# Designing a minibinder for an archaeal thioredoxin-like protein

The target is a thioredoxin-like fold domain-containing protein from Archaea.

Target sequence: MEGLVVSGRFKIVIFKSERTPKYSQVVKTVRSSLEKLGLDLEVEEVDVSKNPEMAVRSGVISTPTIDIVGLNWRFIGLPTEDELIAVLESLKEEGEKRGKEE

Starting binder sequence: DRERRERRLARLLRRVLRRLARFARGLSRRERREFDRLAREIERAIERGDVYEAYVLYVEAQAVMAQASDEPGELLAEFQEDLRELA

Folding the sequences together gives this model.
């Protein structure tokens, strides 16, 4: 509940469609990883059928796709929790650095 | 312009479909029929100029493929740069 706030520079966008395989597992993995790291990031879900132009502009060629906005990092498909945590750990370091400077 | 971007998207979708069709050979009979149906719908949408409809159908076709295997997204990731250039 008391997550490290990393500011509005970072959020997670999950691109999906009605038939995205294992979508509930994708969401679970994302939220579990954030919880384990104590990160309080916005998680936005985008249905490509409802906003195809945005999905194209974002370079989405398949679903699920998980964008970590601000890190310029993307997972195509379902990452393992360990893979996702490894990438998200850099956000904890960024949040701690920002807090010390302020 | 918009019309040029739409033509480039159509060409990209045809390229990606050809790559996915190779992997469709490994699908079950039912999955293969669903993929083939979607692929035909995509081609018809492209011929009509409904390129964003074709894109949505393509995403659904890719989802059929992903249910059958953990097809590495790396093969499709190479097309991401081409897609971003359309924006």
């Amino acid at each position: 509940m008391e997550g490290l706030v990393v500011s509005g520079r970072f959020k997670i966008v999950i691109f999906k469609s009605e038939r995205t395989p294992k979508y509930s597992q994708v969401v679970k993995t994302v939220r579990s990883s954030l919880e384990k790291l104590g990160l309080d990031l916005e998680v936005e879900e985008v249905d490509v059928s409802k906003n195809p132009e945005m999905a194209v502009r974002s370079g989405v060629i398949s679903t699920p796709t998980i964008d970590i906005v601000g890190l310029n990092w993307r997972f195509i498909g379902l990452p393992t929790e360990d893979e996702l945590i490894a990438v998200l750990e850099s956000l904890k370091e960024e949040g701690e650095k920002r807090g010390k400077e302020e | 312009d918009r019309e040029r971007r739409e033509r480039r998207l159509a060409r990209l979708l045809r390229r990606v479909l050809r790559r996915l069709a190779r992997f469709a050979r490994g699908l079950s009979r039912r999955e293969r029929r669903e993929f083939d149906r979607l692929a035909r719908e995509i081609e018809r949408a492209i011929e009509r100029g409904d390129v964003y409809e074709a894109y949505v159908l393509y995403v659904e076709a890719q989802a059929v493929m992903a249910q059958a295997s953990d097809e590495p997204g790396e093969l499709l990731a190479e097309f991401q740069e081409d897609l971003r250039e359309l924006a």

All structures and binding outcomes here are computed predictions, not laboratory measurements.

## Helix 3 of the binder and its partners on helix 4

Q: If the starting binder receives A63V+L76I, does predicted binding suffer?

A: Yes, it suffers, so the starting design remains the running best. On helix 3, binder A63 rests against target R19, whereas V63 meets target P21. On helix 4, I76 makes fuller contact with target I61 than L76 does, but binder Y58 loses its hydrogen bond to that residue's backbone. Both new side chains are beta-branched, which may sit poorly in these helices.

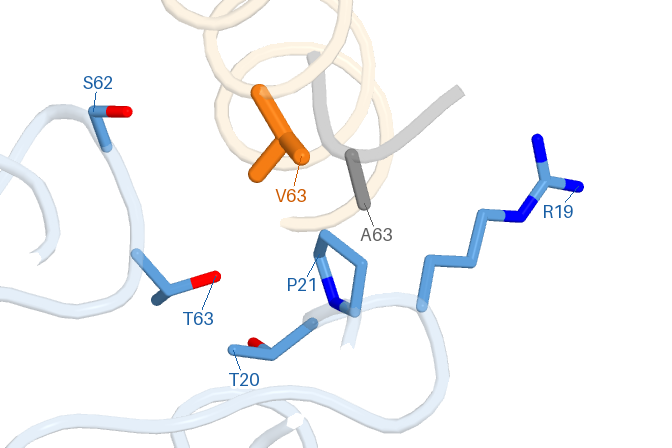
A63V near target R19 and P21, with the old side chain gray, the new one orange and target residues blue. Dashes in these pictures mark polar contacts in a single prediction; the discussion ignores those that don't recur across predictions.

Q: Is the design a worse predicted binder after Y55W+Q67E than the running best is?

A: Yes, far worse, and both mutations are dropped. Binder Y55 lies against target P52, A55 and V56 and hydrogen-bonds to the backbone of target V60, while binder Q67 only grazes target R19 and P21. The mutant cannot be placed reliably, so its contacts are unknown. Tryptophan may not fit the tyrosine's site, though Q67E could contribute.

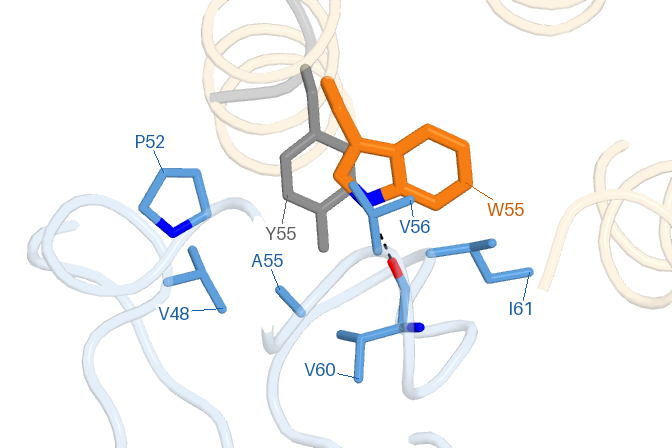
Y55W beside target P52, A55, V56 and V60.

Q: Does Y55F+E60D make the modelled association less stable?

A: Yes, it becomes less stable, and the running best stands. Binder F55 keeps the ring contacts but has no hydroxyl to offer the backbone of target V60. Binder D60, one carbon shorter than E60, still touches target R19 but loses the salt bridge. Either missing polar interaction could explain the decline.

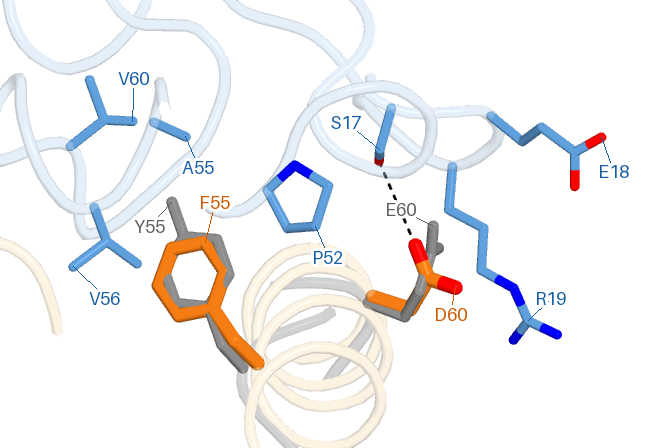
Y55F+E60D with target R19, P52, A55, V56 and V60.

Q: True or false: relative to the running best, Y58F+Q80V is predicted to favor binding.

A: True, and both mutations are carried forward. Binder F58 gives up the tyrosine's hydrogen bond to the backbone of target I61. Binder V80 loses the glutamine's bond to target R74 and its contact with target I76, settling against target G59 and I61. Meanwhile, binder Y55 gains a hydrogen bond to the backbone of target A55, and binder V56 and V59 gain contacts with target V48 and I61, respectively. Better seating of helix 3 may outweigh the losses.

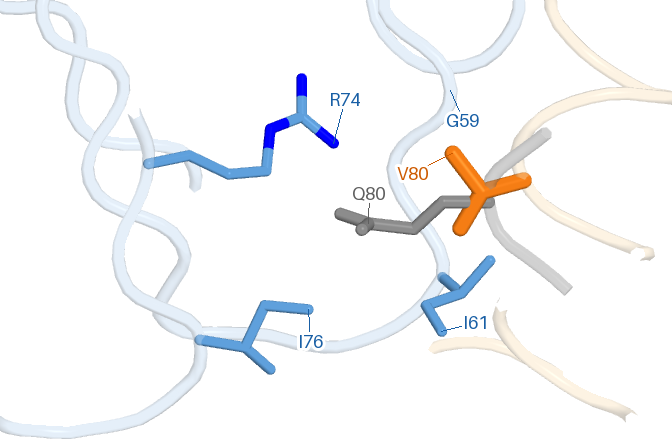
Q80V among target G59, I61, R74 and I76.

Q: If Y55R+V80Q is made, is binding expected to suffer?

A: Yes, severely, so neither mutation is kept. In the running best, binder Y55 hydrogen-bonds to the backbones of target A55 and V60, and binder V80 touches target G59 and I61. No dependable bound arrangement emerges for the mutant. A flexible, charged arginine is plausibly a poor substitute for a ring on this largely nonpolar patch, although the trial does not isolate it.

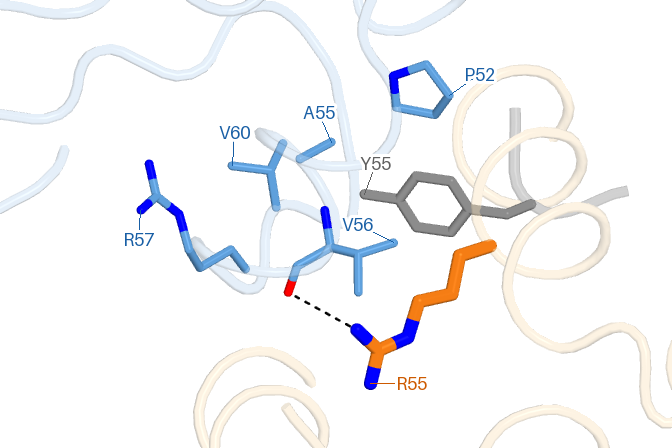
Y55R near target P52, A55, V56, R57 and V60.

## The nonpolar contacts around target V48 and I61

Q: Is V59T+R84W predicted to bind worse than the running best?

A: Yes, it is, and the pair is set aside. Binder V59 spans target V60, I61, S62 and T63, of which T59 retains only I61 and S62. Threonine has a similar shape, so its polarity may be the problem. R84W removes a positive charge near target R74 and reaches target G59, but binder V80 loses that contact, and binder R37 now approaches the like charge of target R19.

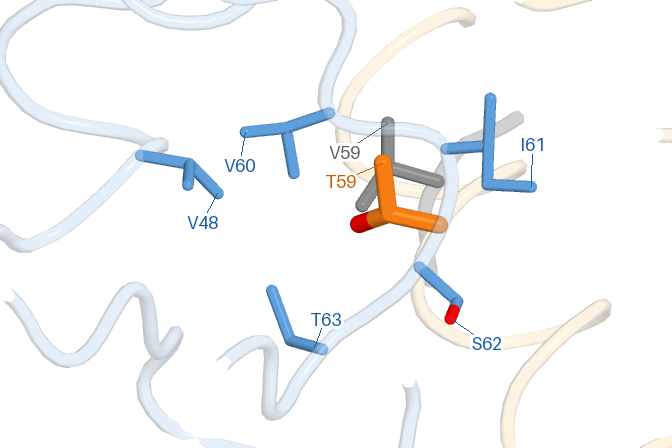
V59T with target V60, I61, S62 and T63.

Q: Does V56L+L76M destabilize the predicted complex?

A: Yes, greatly, and the running best is unchanged. Binder L56 still meets target V48 and S49, and binder M76 still meets target I61, so these contacts explain little. Elsewhere, binder Y55 loses its bond to the backbone of target A55, and binder E60 parts from target S17. The longer side chains may shift helix 3.

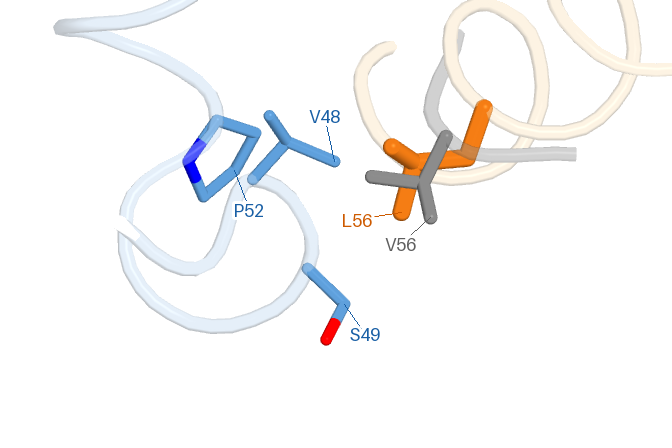
V56L beside target V48, S49 and P52.

Q: True or false: V56T+F79W should favor computed binding over the running best.

A: False; it strongly disfavors it and is discarded. Binder position 56 moves from target V48 and S49 to S49 and P52, while binder W79 touches target I61 as F79 does. Binder Y55 again loses its bond to target A55, and binder E60 and Q62 lose packing against target S17 and I61, respectively. Added polarity at 56 or added bulk at 79 could disturb the fit.

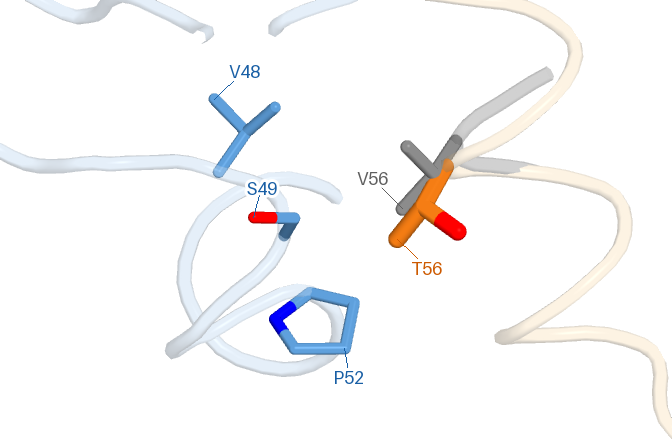
V56T beside target V48, S49 and P52.

Q: If L9Y+F79Y is introduced, does modelled binding suffer?

A: Yes, by a large margin, and neither mutation survives. Binder L9 brushes target V56 and binder F79 leans on target I61, but neither tyrosine holds a lasting contact. Binder Y55 and E60 lose hydrogen bonds to target A55 and S17, although binder E34 gains a salt bridge to target R19. A hydroxyl at 79 may be unwelcome beside the nonpolar isoleucine.

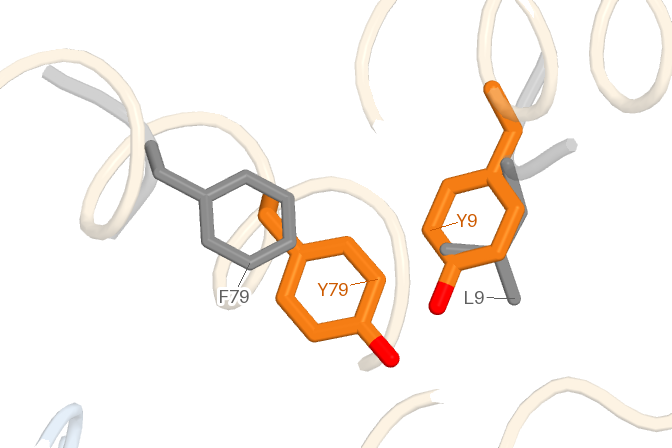
L9Y+F79Y, with the old binder overlaid on the new pose and no target residue near enough to draw.

Q: Does R2H+L83S give a worse predicted binder than the running best?

A: Yes, a much worse one, which is not retained. Binder H2 loses the salt bridge that R2 makes with target E53. Binder L83 covers target V56 and G59, whereas the small, polar S83 touches target I61 instead. The hydrogen bonds to target A55 and S17 also disappear. Lost charge pairing and lost nonpolar cover are both plausible causes.

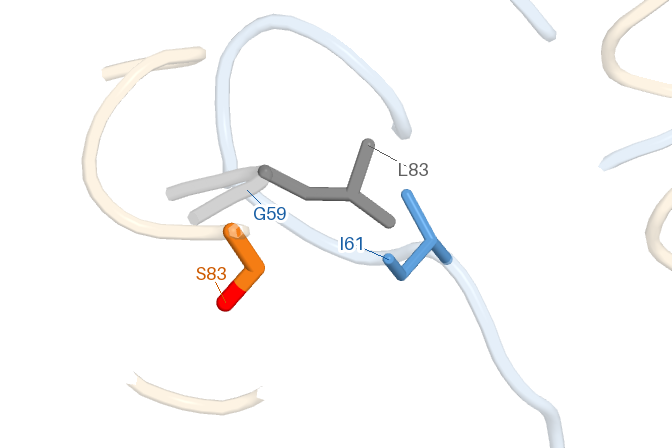
L83S near target G59 and I61, with the old binder overlaid on the new pose.

## Helix 4 of the binder beside target R74

Q: Is F58M+R84Q expected to make the association less stable?

A: Yes, stability falls, so the running best stays. Binder M58, like F58, only skims target I61. Binder Q84 removes the like charge near target R74 but makes just glancing contact with target V56 through G59. Binder E60 loses target S17 and binder F79 loses target I61, which may outweigh any relief from repulsion.

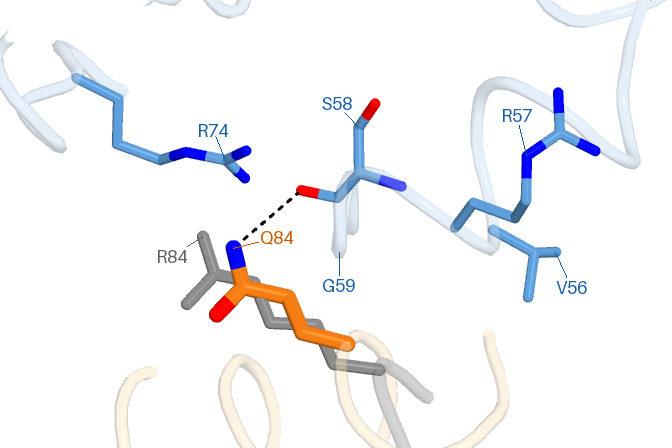
R84Q with target V56, R57, S58, G59 and R74.

Q: True or false: compared with the running best, M65F+V80Q favors predicted binding.

A: True, and this becomes the running best. Binder Q80 keeps the valine's contact with target G59, gives up target I61 and restores the hydrogen bond to target R74. Neither M65 nor F65 of the binder steadily touches the target, so any effect there is probably indirect. Because V80Q also accompanies Y55R above, arginine now looks the likelier cause of that decline.

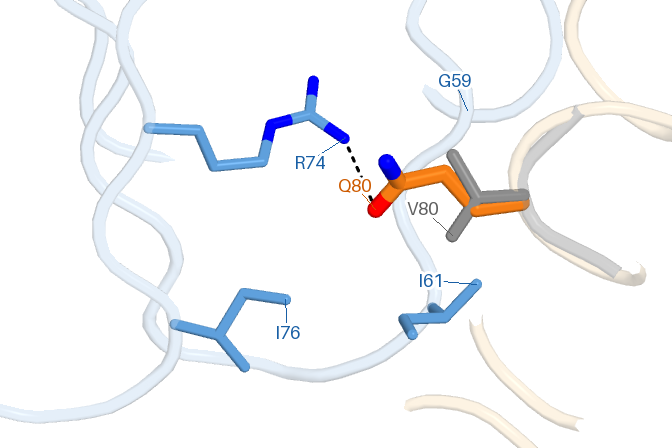
V80Q among target G59, I61, R74 and I76.

## Helix 3 of the binder near target S17 and R19

Q: If V56Y+A87E is made, does computed binding suffer?

A: Yes, heavily, and the pair is dropped. Binder Y56 keeps the valine's contacts with target V48 and S49, but binder V59 loses target V60 and T63, and binder E60 no longer nestles against target S17. The large ring may displace the helix. Binder E87 has less contact with target R57 than A87 does, despite offering an opposite charge.

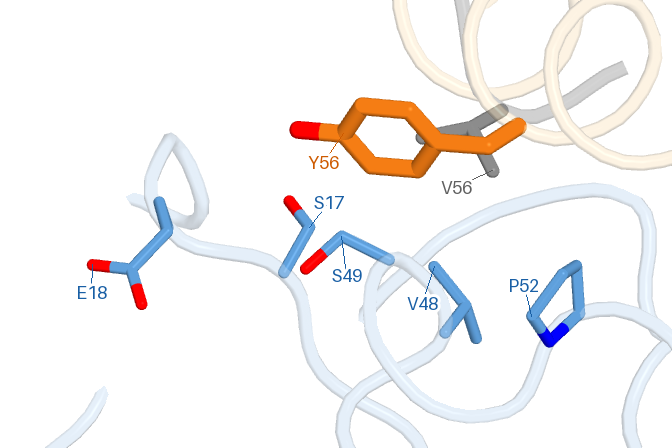
V56Y near target S17, V48, S49 and P52.

Q: After E60W+L86F, is the design expected to bind worse than the running best?

A: Yes, it is, so nothing is carried forward. Binder W60 still lies against target R19 but forfeits the glutamate's salt bridge there and its hydrogen bond to target S17. Binder F86 engages target V56 more fully than L86 does, while binder Q80 loses its bond to target R74. The added packing apparently cannot repay the polar losses.

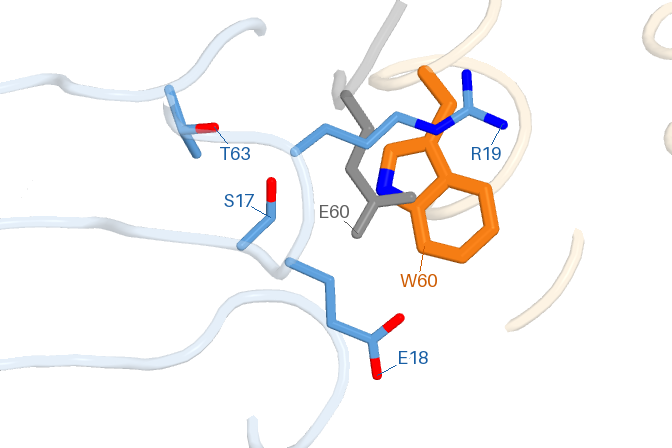
E60W with target S17, E18, R19 and T63.

Q: Does L9F+E60F make the modelled complex less stable?

A: Yes, far less stable, and the running best holds. Binder F60 touches target E18 and R19 but can form neither the glutamate's salt bridge nor its hydrogen bond. Binder F9 loses the leucine's faint contact with target V56, and binder R2 loses its salt bridge to target E53. Both aromatic substitutions suggest that position 60 prefers glutamate, though neither is tested alone.

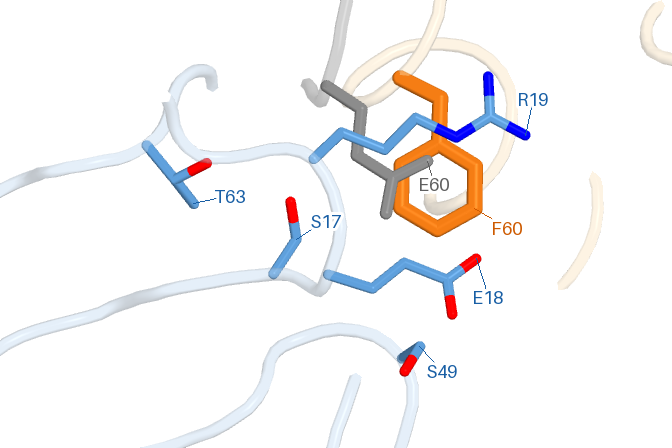
E60F with target S17, E18, R19 and S49.

Q: True or false: relative to the running best, I42V+A61S is expected to favor binding.

A: True, and both mutations are kept. Neither binder position 42, on helix 2, nor 61, on helix 3, has a persistent target contact before or after. Binder V59 even loses its packing against target V60 and T63. The contacts do not explain this improvement.

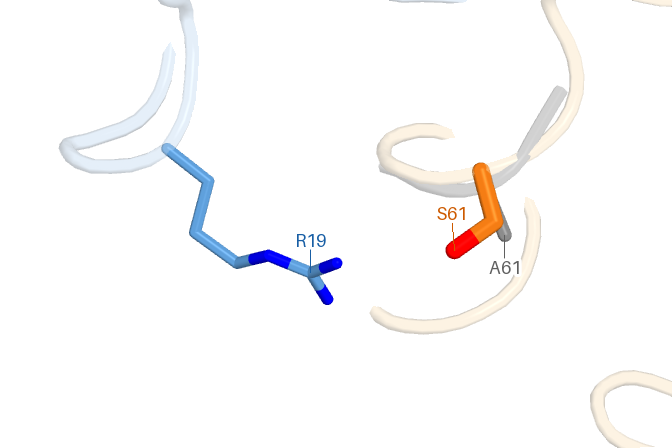
A61S with target R19.

## What this target wants from a binder

The overall best design carries I42V+Y58F+A61S+M65F, with Q80 restored, and is predicted to bind far better than the starting design.

Final binder sequence: DRERRERRLARLLRRVLRRLARFARGLSRRERREFDRLAREVERAIERGDVYEAYVLFVESQAVFAQASDEPGELLAEFQEDLRELA

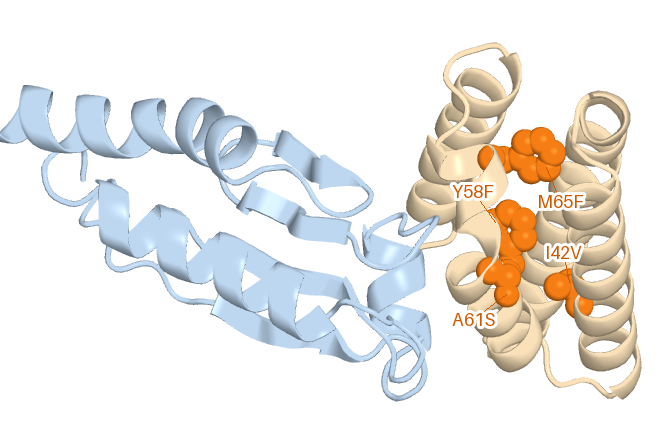
The final complex, with the target pale blue, the binder pale orange and side chains that differ from the start as orange spheres.

Every trial pairs two mutations, so preferences at single positions are inferences. On binder helix 3, the predictions favor tyrosine at 55, whose ring meets target A55 and V56 and whose hydroxyl can bond to the target backbone. They favor glutamate at 60, long enough to reach both target S17 and R19. Compact, nonpolar valines suit binder position 56, against target V48 and S49, and position 59, against target I61 and S62. In the final design, binder V59 also forms a backbone-to-backbone hydrogen bond with target T63, and binder Y52, never varied, covers target P52, E53 and V56.

On binder helix 4, the predictions favor phenylalanine at 79 against target I61 and leucine at 83 against target V56 and G59. Glutamine at 80 supplies a hydrogen bond to target R74, although valine there also appears in an improved design.

In the binder, the predictions argue against replacing Y55, shortening E60 or making it aromatic, enlarging V56 or F79, and adding a hydroxyl at 56, 59, 79 or 83.